# Designing a nanobody against an Hpt domain

The nanobody covers a mostly helical surface of the Hpt domain-containing protein from Candidatus Aminicenantes bacterium, where a hydrophobic patch is bordered by charged and polar side chains.

Target sequence: MTQGKKSLEPEVIDLPSVLERIGGDETFLQELLKIYLEEFQSKVSELEKAVANQNFSAIQELGHSLKGSSANLSLLELQRVAYSIEMAGREANLGQSQENLKKIKEAFDRLRTYLADCNWWKSSE

Starting nanobody: QVQLQESGGGLVQAGGSLRLSCAASGSSISDDPVGWYRQAPGKQREFVAISIFLFKYYAGSVKGRFTISRDNAKNTVYLQMNSLEPEDTAVYYCNVWKDGVDYWGQGTQVTVSA

Modelled complex:
């Protein structure tokens, strides 16, 4: 924990695990993460509308989708919060849906902050 | 929870082709990263190919010769290996990353003779 960029690393992204899976190629990882960031912004916008309209079926589906995308890239916090969103939708729990919408935005901000400090990350776009 | 079985290995002459199969049981793997890795005697396991999201990515040593593909109806992933070289000789392993857990097959031997 002596390196500042590693203070949130295990919870934000399990970087050793995802890199090993793709042969250590940070350039390819960057490409995958850029796709995730775009998809996240689109799906969170849909999630905001679903929560505002109390569309719990959509909340469940969007949570499930975000959970899968986050798991594929070892984004542990995002995966955990996305699972909570899925469950809130399944249980038709508006309070938990609203709370977890806030939490997943905060988790996303932590990912973006982490990436901004990574030497291998170029924040084009 | 997921069991993987590789098949399709064997002995082939240099320049030949083989298709490896990785059949999954227990759960669907259609939405999960699936990769191929290989290990030659006395060497560390090395990355060969991965299918993640809708992307396919290959190690430089096999790019253009190997192709990963999926048949989701059969819950199976393939590795088509063309223009095989003696340096491709190894045990080939299938891997699935599902819900935070690595699942591995037992491997299939590929031997490429000069």
């Amino acid at each position: 924990m002596t390196q500042g960029k590693k203070s949130l690393e295990p919870e934000v992204i399990d970087l050793p695990s995802v890199l090993e899976r793709i042969g250590g190629d940070e350039t390819f990882l960057q490409e995958l993460l850029k796709i995730y960031l775009e998809e996240f912004q689109s799906k969170v916008s849909e999630l905001e509308k679903a929560v505002a309209n109390q569309n719990f079926s959509a909340i469940q589906e969007l949570g499930h989708s975000l959970k899968g995308s986050s798991a594929n890239l070892s984004l542990l916090e995002l995966q955990r919060v996305a699972y909570s969103i899925e469950m809130a939708g399944r249980e038709a729990n508006l309070g938990q849906s609203q709370e977890n919408l806030k939490k997943i935005k905060e988790a996303f901000d932590r990912l973006r902050t982490y990436l901004a400090d990574c030497n291998w990350w170029k924040s084009s776009e | 929870q997921v069991q993987l079985q590789e098949s399709g290995g064997g002995l082939v002459q240099a320049g030949g082709s083989l298709r490896l199969s990785c059949a999954a049981s227990g759960s669907s793997i259609s939405d999960d990263p699936v990769g191929w890795y290989r290990q030659a005697p006395g060497k560390q396991r090395e990355f060969v190919a991965i299918s993640i999201f809708l992307f396919k990515y290959y190690a430089g040593s096999v790019k253009g010769r190997f192709t990963i593909s999926r048949d989701n109806a059969k819950n199976t992933v393939y590795l088509q290996m063309n223009s095989l070289e003696p340096e491709d000789t190894a045990v080939y392993y299938c891997n699935v990353w599902k819900d935070g857990v690595d699942y591995w097959g037992q491997g299939t031997q590929v031997t490429v003779s000069a």

Residues are numbered sequentially along each chain, not by an antibody scheme. At the start, the binder's CDR2 lies against target I22, F28, L32, I35 and L73, while CDR1 meets target N72 and CDR3 meets target R21. All structures and binding effects here come from computation, and none is measured. Each variant is built from and compared with the running best, initially the starting nanobody, and every substitution is in the binder.

## F53Y and Y57R

What happens when CDR2 takes both F53Y and Y57R?

Prediction: Binding is expected to stay about the same, so neither is kept. The tyrosine at 53 hydrogen-bonds to the backbone of target S69. Arginine at 57 trades a hydrogen bond with target D25 for a salt bridge with target E31. New polar contacts need not bring a net gain.

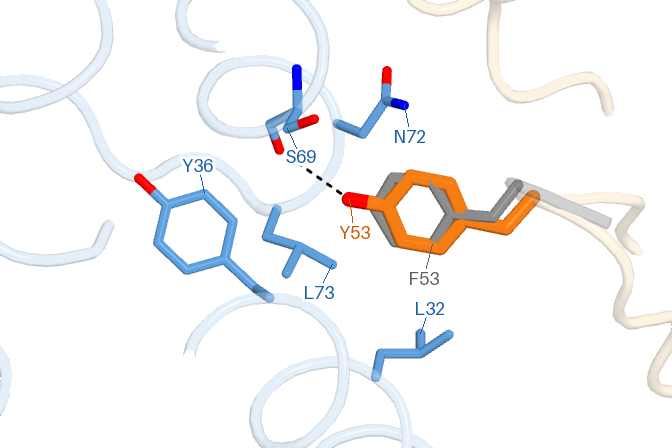
F53Y beside target L32, S69 and N72, with the old side chain gray, the new one orange and target residues blue. Each close-up shows one of several predicted models, with close polar atoms joined by dashes; only those that persist from model to model count as bonds in the text.

## D31E and F55Y

How does D31E in CDR1 fare alongside F55Y in CDR2?

Prediction: The variant is predicted to bind more tightly and becomes the running best. The ring at 55 keeps target F28 and I35 and adds L32, whereas residue 31 only grazes the target before and after. Wider hydrophobic coverage may explain the gain, though neither substitution is tested alone.

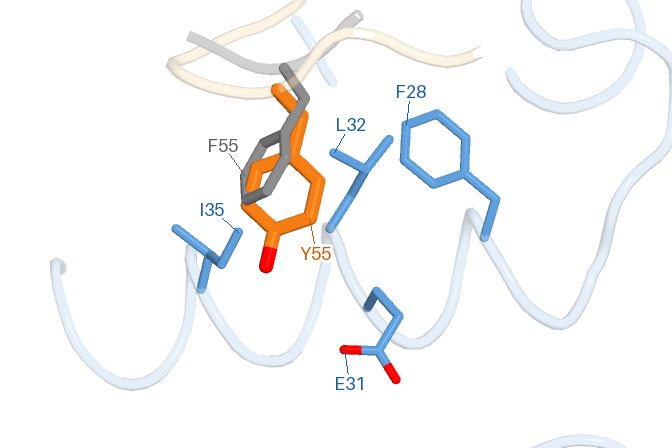
F55Y with target F28, E31, L32 and I35.

## I52N

What does I52N do in the middle of CDR2?

Prediction: It is predicted to destabilize the complex greatly and is dropped. The isoleucine rests against target F28 and L32. The variant cannot be placed reliably, so its contacts are unknown, but burying a polar amide against those nonpolar side chains is probably costly.

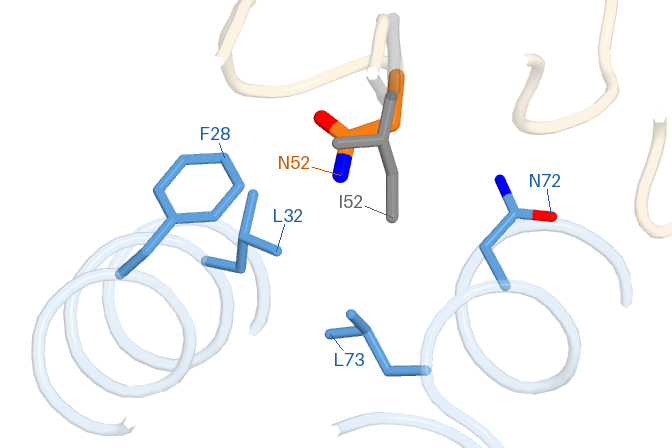
I52N, overlaid on the earlier design's pose, near target F28, L32, N72 and L73.

## I50V and F53M

How does CDR2 respond to I50V with F53M?

Prediction: Modelled binding hardly changes, and the running best stands. Valine retains target I22 but loses R21, while methionine retains target L32 and L73 but loses S69 and N72. The remaining hydrophobic contacts appear to suffice.

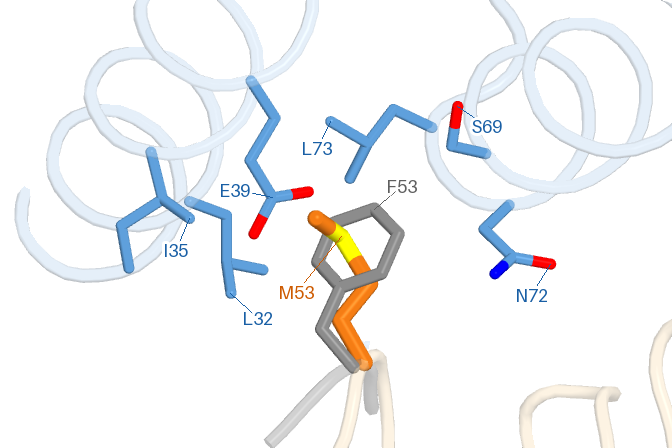
F53M among target L32, S69, N72 and L73.

## W97L

What follows when W97L puts leucine in CDR3?

Prediction: The variant is predicted to bind much more tightly, and W97L is carried forward. Leucine gives up tryptophan's hydrogen bond to the backbone of target A71, stays against target R21 and adds N72. Binder D102 also gains a salt bridge with target R21. Removing the bulky ring may let CDR3 settle more comfortably.

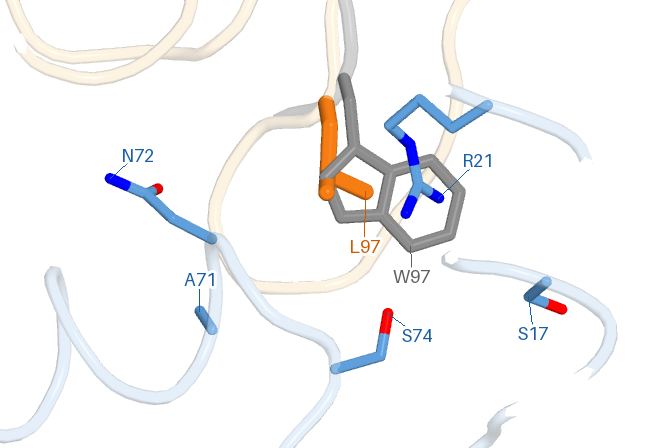
W97L with target R21, A71 and N72.

## Y57N

What is the effect of Y57N, which swaps a CDR2 ring for an amide?

Prediction: It is predicted to stabilize the complex and joins the running best. Asparagine preserves the hydrogen bond to target D25 and the contact with F28, and adds a hydrogen bond to the backbone of target I22. A compact polar group seems to suit this edge of the patch.

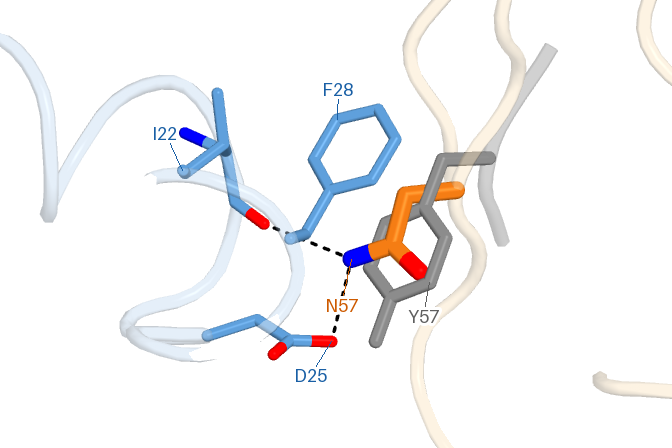
Y57N beside target I22, D25 and F28.

## Y55L and K56T

How do the neighboring CDR2 substitutions Y55L and K56T fare?

Prediction: The variant is predicted to bind more tightly, and both are kept. Leucine covers target F28, L32 and I35 just as tyrosine does, and residue 56 still only brushes target F28. Binder F53 now reaches target I35, suggesting a closer fit of the loop, but the credit cannot be divided.

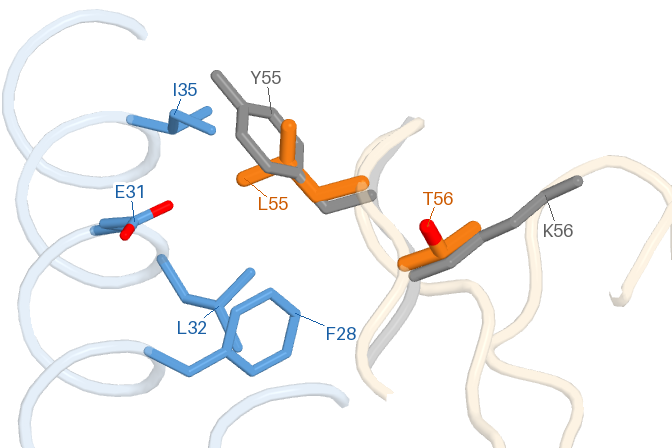
Y55L and K56T with target F28, L32 and I35.

## D102E

What comes of lengthening a CDR3 acid through D102E?

Prediction: Computed stability is essentially unchanged, so aspartate stays. Either acid forms a salt bridge with target R21, whose flexible side chain presumably accommodates both lengths.

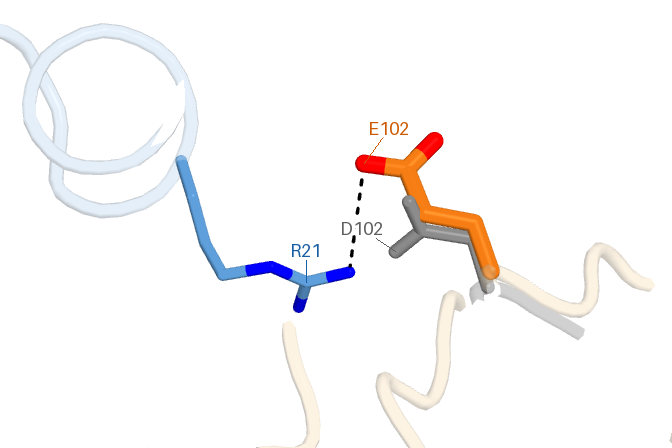
D102E next to target R21.

## N57D

What happens when N57D gives this CDR2 position a negative charge?

Prediction: The variant is predicted to bind about equally well, and asparagine remains. Aspartate still contacts target F28, but loses both hydrogen bonds and sits near the like charge of target D25. The contacts do not explain the lack of a penalty, which cautions against treating those bonds as essential.

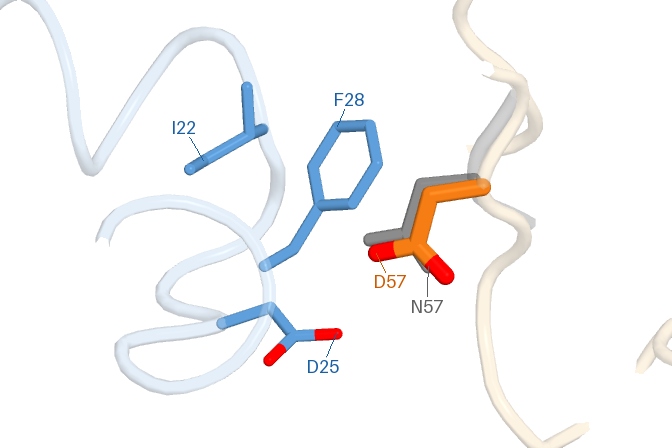
N57D with target I22, D25 and F28.

## I50G and D99A

How does I50G in CDR2 combine with D99A in CDR3?

Prediction: The pair is predicted to destabilize the complex and is discarded. Glycine loses isoleucine's contacts with target R21 and I22, while binder I52 and N57 also lose contacts. Alanine at 99 gives up only glancing contact with target K67, A71 and Q79. A gap at 50 is the likelier cause, though it is not isolated.

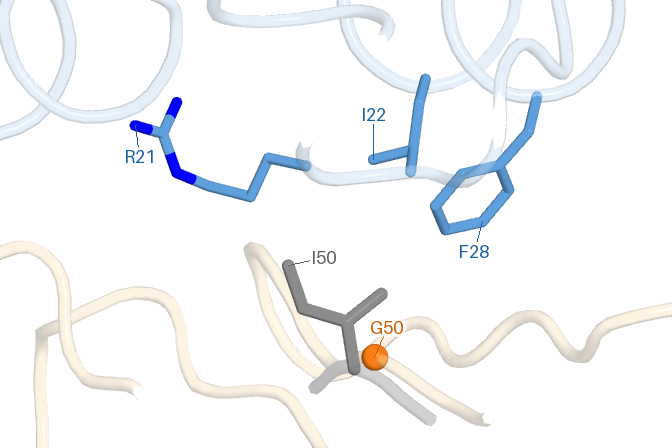
I50G near target R21, I22 and F28.

## I50F and F53T

What if I50F and F53T relocate an aromatic ring within CDR2?

Prediction: The variant is predicted to bind more weakly and is set aside. Phenylalanine at 50 adds target F28, but binder I52 loses that contact. Threonine holds none of the old ring's contacts with target L32, I35, S69, N72 and L73. Lost coverage at 53, crowding at 50 or both could be responsible.

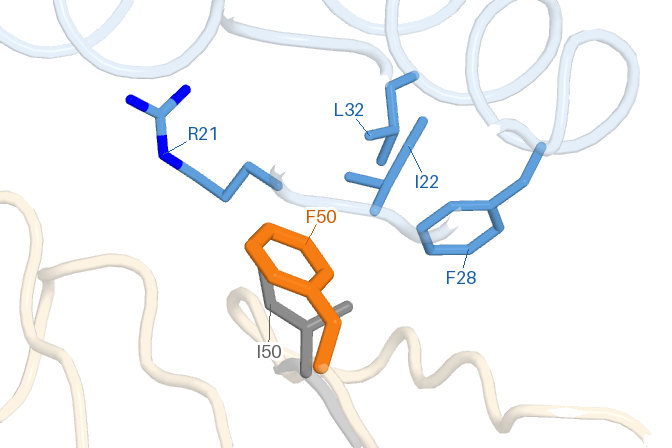
I50F among target R21, I22, F28 and L32.

## N57I

How does N57I, a hydrophobic substitution in CDR2, affect the complex?

Prediction: It is predicted to destabilize it, so asparagine is retained. Isoleucine lies against target D25 and F28, but its side chain cannot hydrogen-bond. A nonpolar group probably shields the target's acid and nearby backbone from water without compensation.

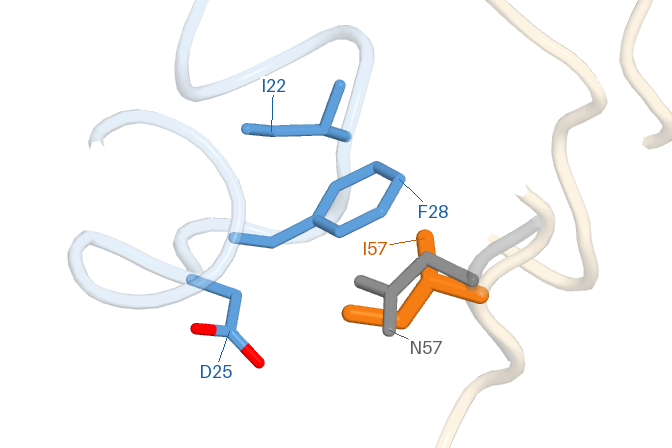
N57I beside target I22, D25 and F28.

## I50L and N57G

What results from pairing I50L with N57G in CDR2?

Prediction: This variant is predicted to bind more weakly, and neither substitution is kept. Leucine only skims target R21 and I22, suggesting that branching matters at 50. Glycine, however, also loses the hydrogen bonds to target I22 and D25 and most contact with F28, so either change may contribute.

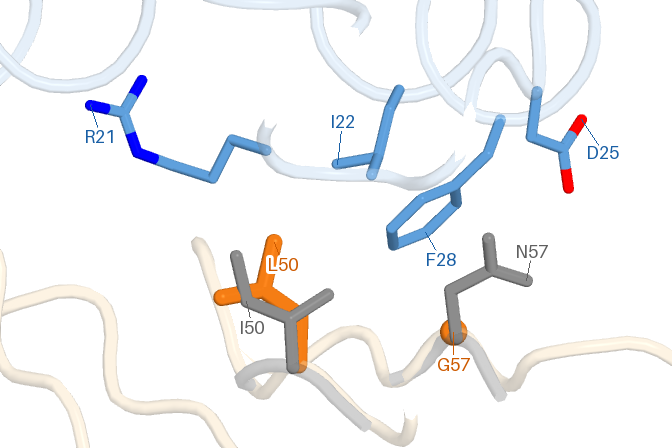
I50L and N57G with target R21, I22, D25 and F28.

## F53W and L97S

How does F53W in CDR2 fare with L97S in CDR3?

Prediction: Expected binding is much the same, leaving the running best in place. Tryptophan extends the ring's contacts to target Y36. Serine hydrogen-bonds to target R21 but loses N72, and binder D102 loses its salt bridge. Gains and losses may cancel, or both substitutions may simply be tolerated.

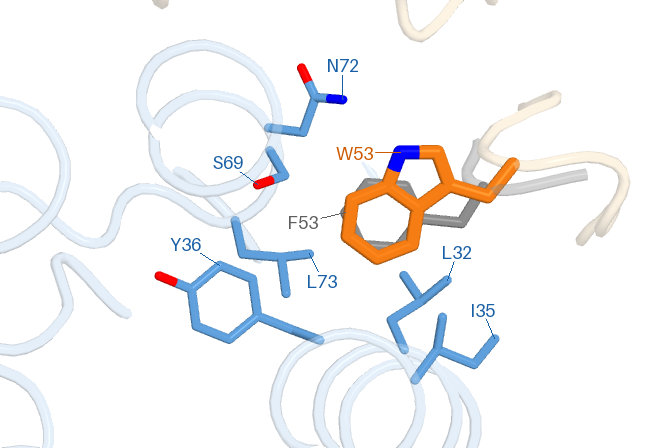
F53W among target L32, I35, Y36 and L73.

## I52V and D102E

What does I52V in CDR2 do together with D102E in CDR3?

Prediction: The complex is predicted to be about as stable, and the pair is not adopted. Valine keeps target L32 while losing F28 and N72, and glutamate maintains the salt bridge to target R21. Set beside I52N, this suggests that nonpolar character matters more at 52 than exact size.

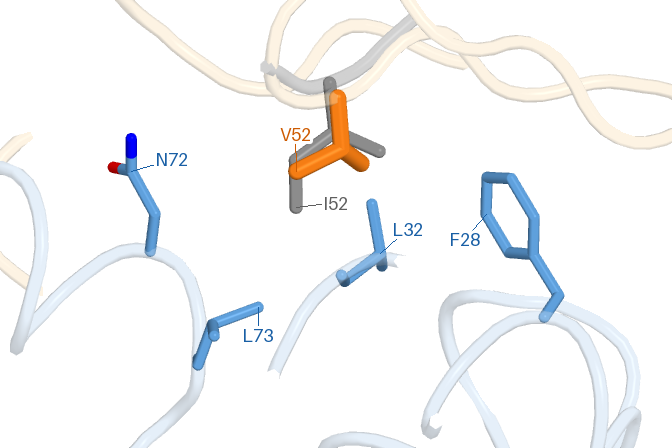
I52V with target F28, L32, N72 and L73.

## I50V and N57Q

What happens when CDR2 carries I50V and N57Q?

Prediction: Modelled binding stays roughly level, so the running best holds. Valine again keeps target I22. Glutamine preserves the hydrogen bond to target D25 and contact with F28, though not the bond to target I22, consistent with some freedom among polar residues here.

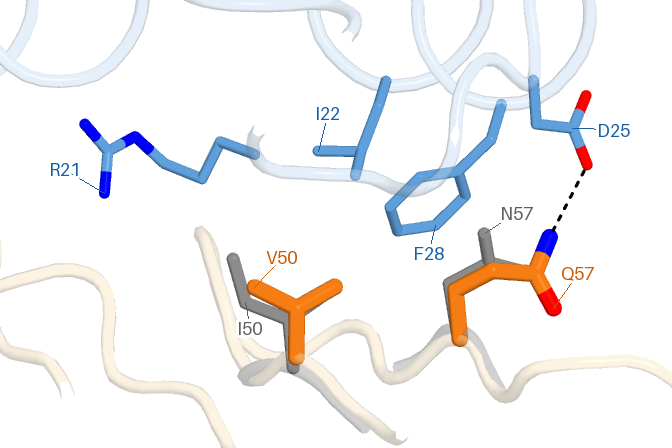
N57Q and I50V near target R21, I22, D25 and F28.

## D99T

What is the effect of removing a CDR3 charge with D99T?

Prediction: No appreciable change in binding is predicted, and aspartate stays. Both side chains merely graze target K67, A71 and Q79, so this position probably contributes little.

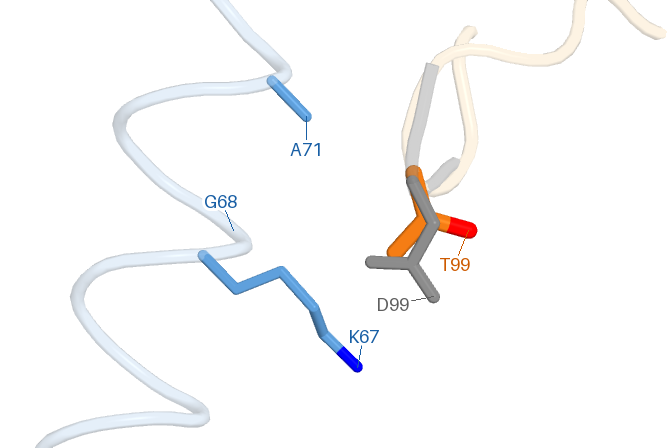
D99T beside target K67, G68 and A71.

## The resulting design

The overall best carries D31E, Y55L (following F55Y), K56T, Y57N and W97L. It is predicted to bind much more tightly than the starting nanobody, and its interface is modelled with confidence.

Final sequence: QVQLQESGGGLVQAGGSLRLSCAASGSSISEDPVGWYRQAPGKQREFVAISIFLLTNYAGSVKGRFTISRDNAKNTVYLQMNSLEPEDTAVYYCNVLKDGVDYWGQGTQVTVSA

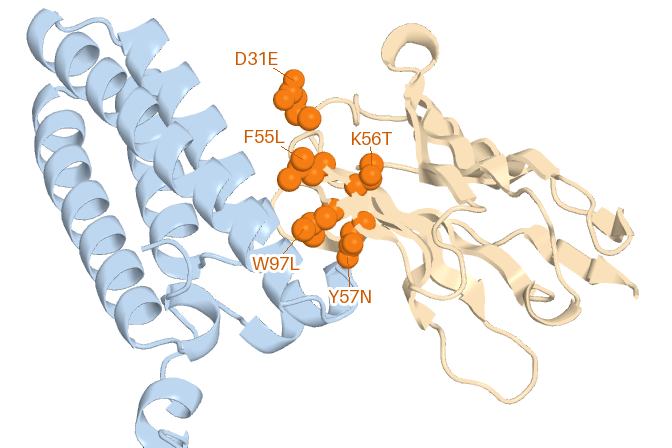
The final complex, with the target pale blue, the binder pale orange and side chains that differ from the start as orange spheres.

## What this target wants

The predictions favor a hydrophobic CDR2 face, with binder I50, I52, F53 and L55 covering target I22, F28, L32, I35 and L73. Judging from paired substitutions, isoleucine or valine suits 50 and 52, an aromatic residue or methionine suits 53, and leucine serves well at 55.

At the rim, they favor a modestly sized polar residue at binder 57, beside target D25, and leucine over tryptophan at binder 97. Either acid at binder 102 can pair with target R21. Binder P33, Y37 and F47 complete the interface but are not varied.

The predictions argue most strongly against asparagine at binder 52 and tryptophan at 97, and also against isoleucine at 57. Glycine, leucine or phenylalanine at 50, threonine at 53 and glycine at 57 deserve caution too, although each is seen only alongside another substitution.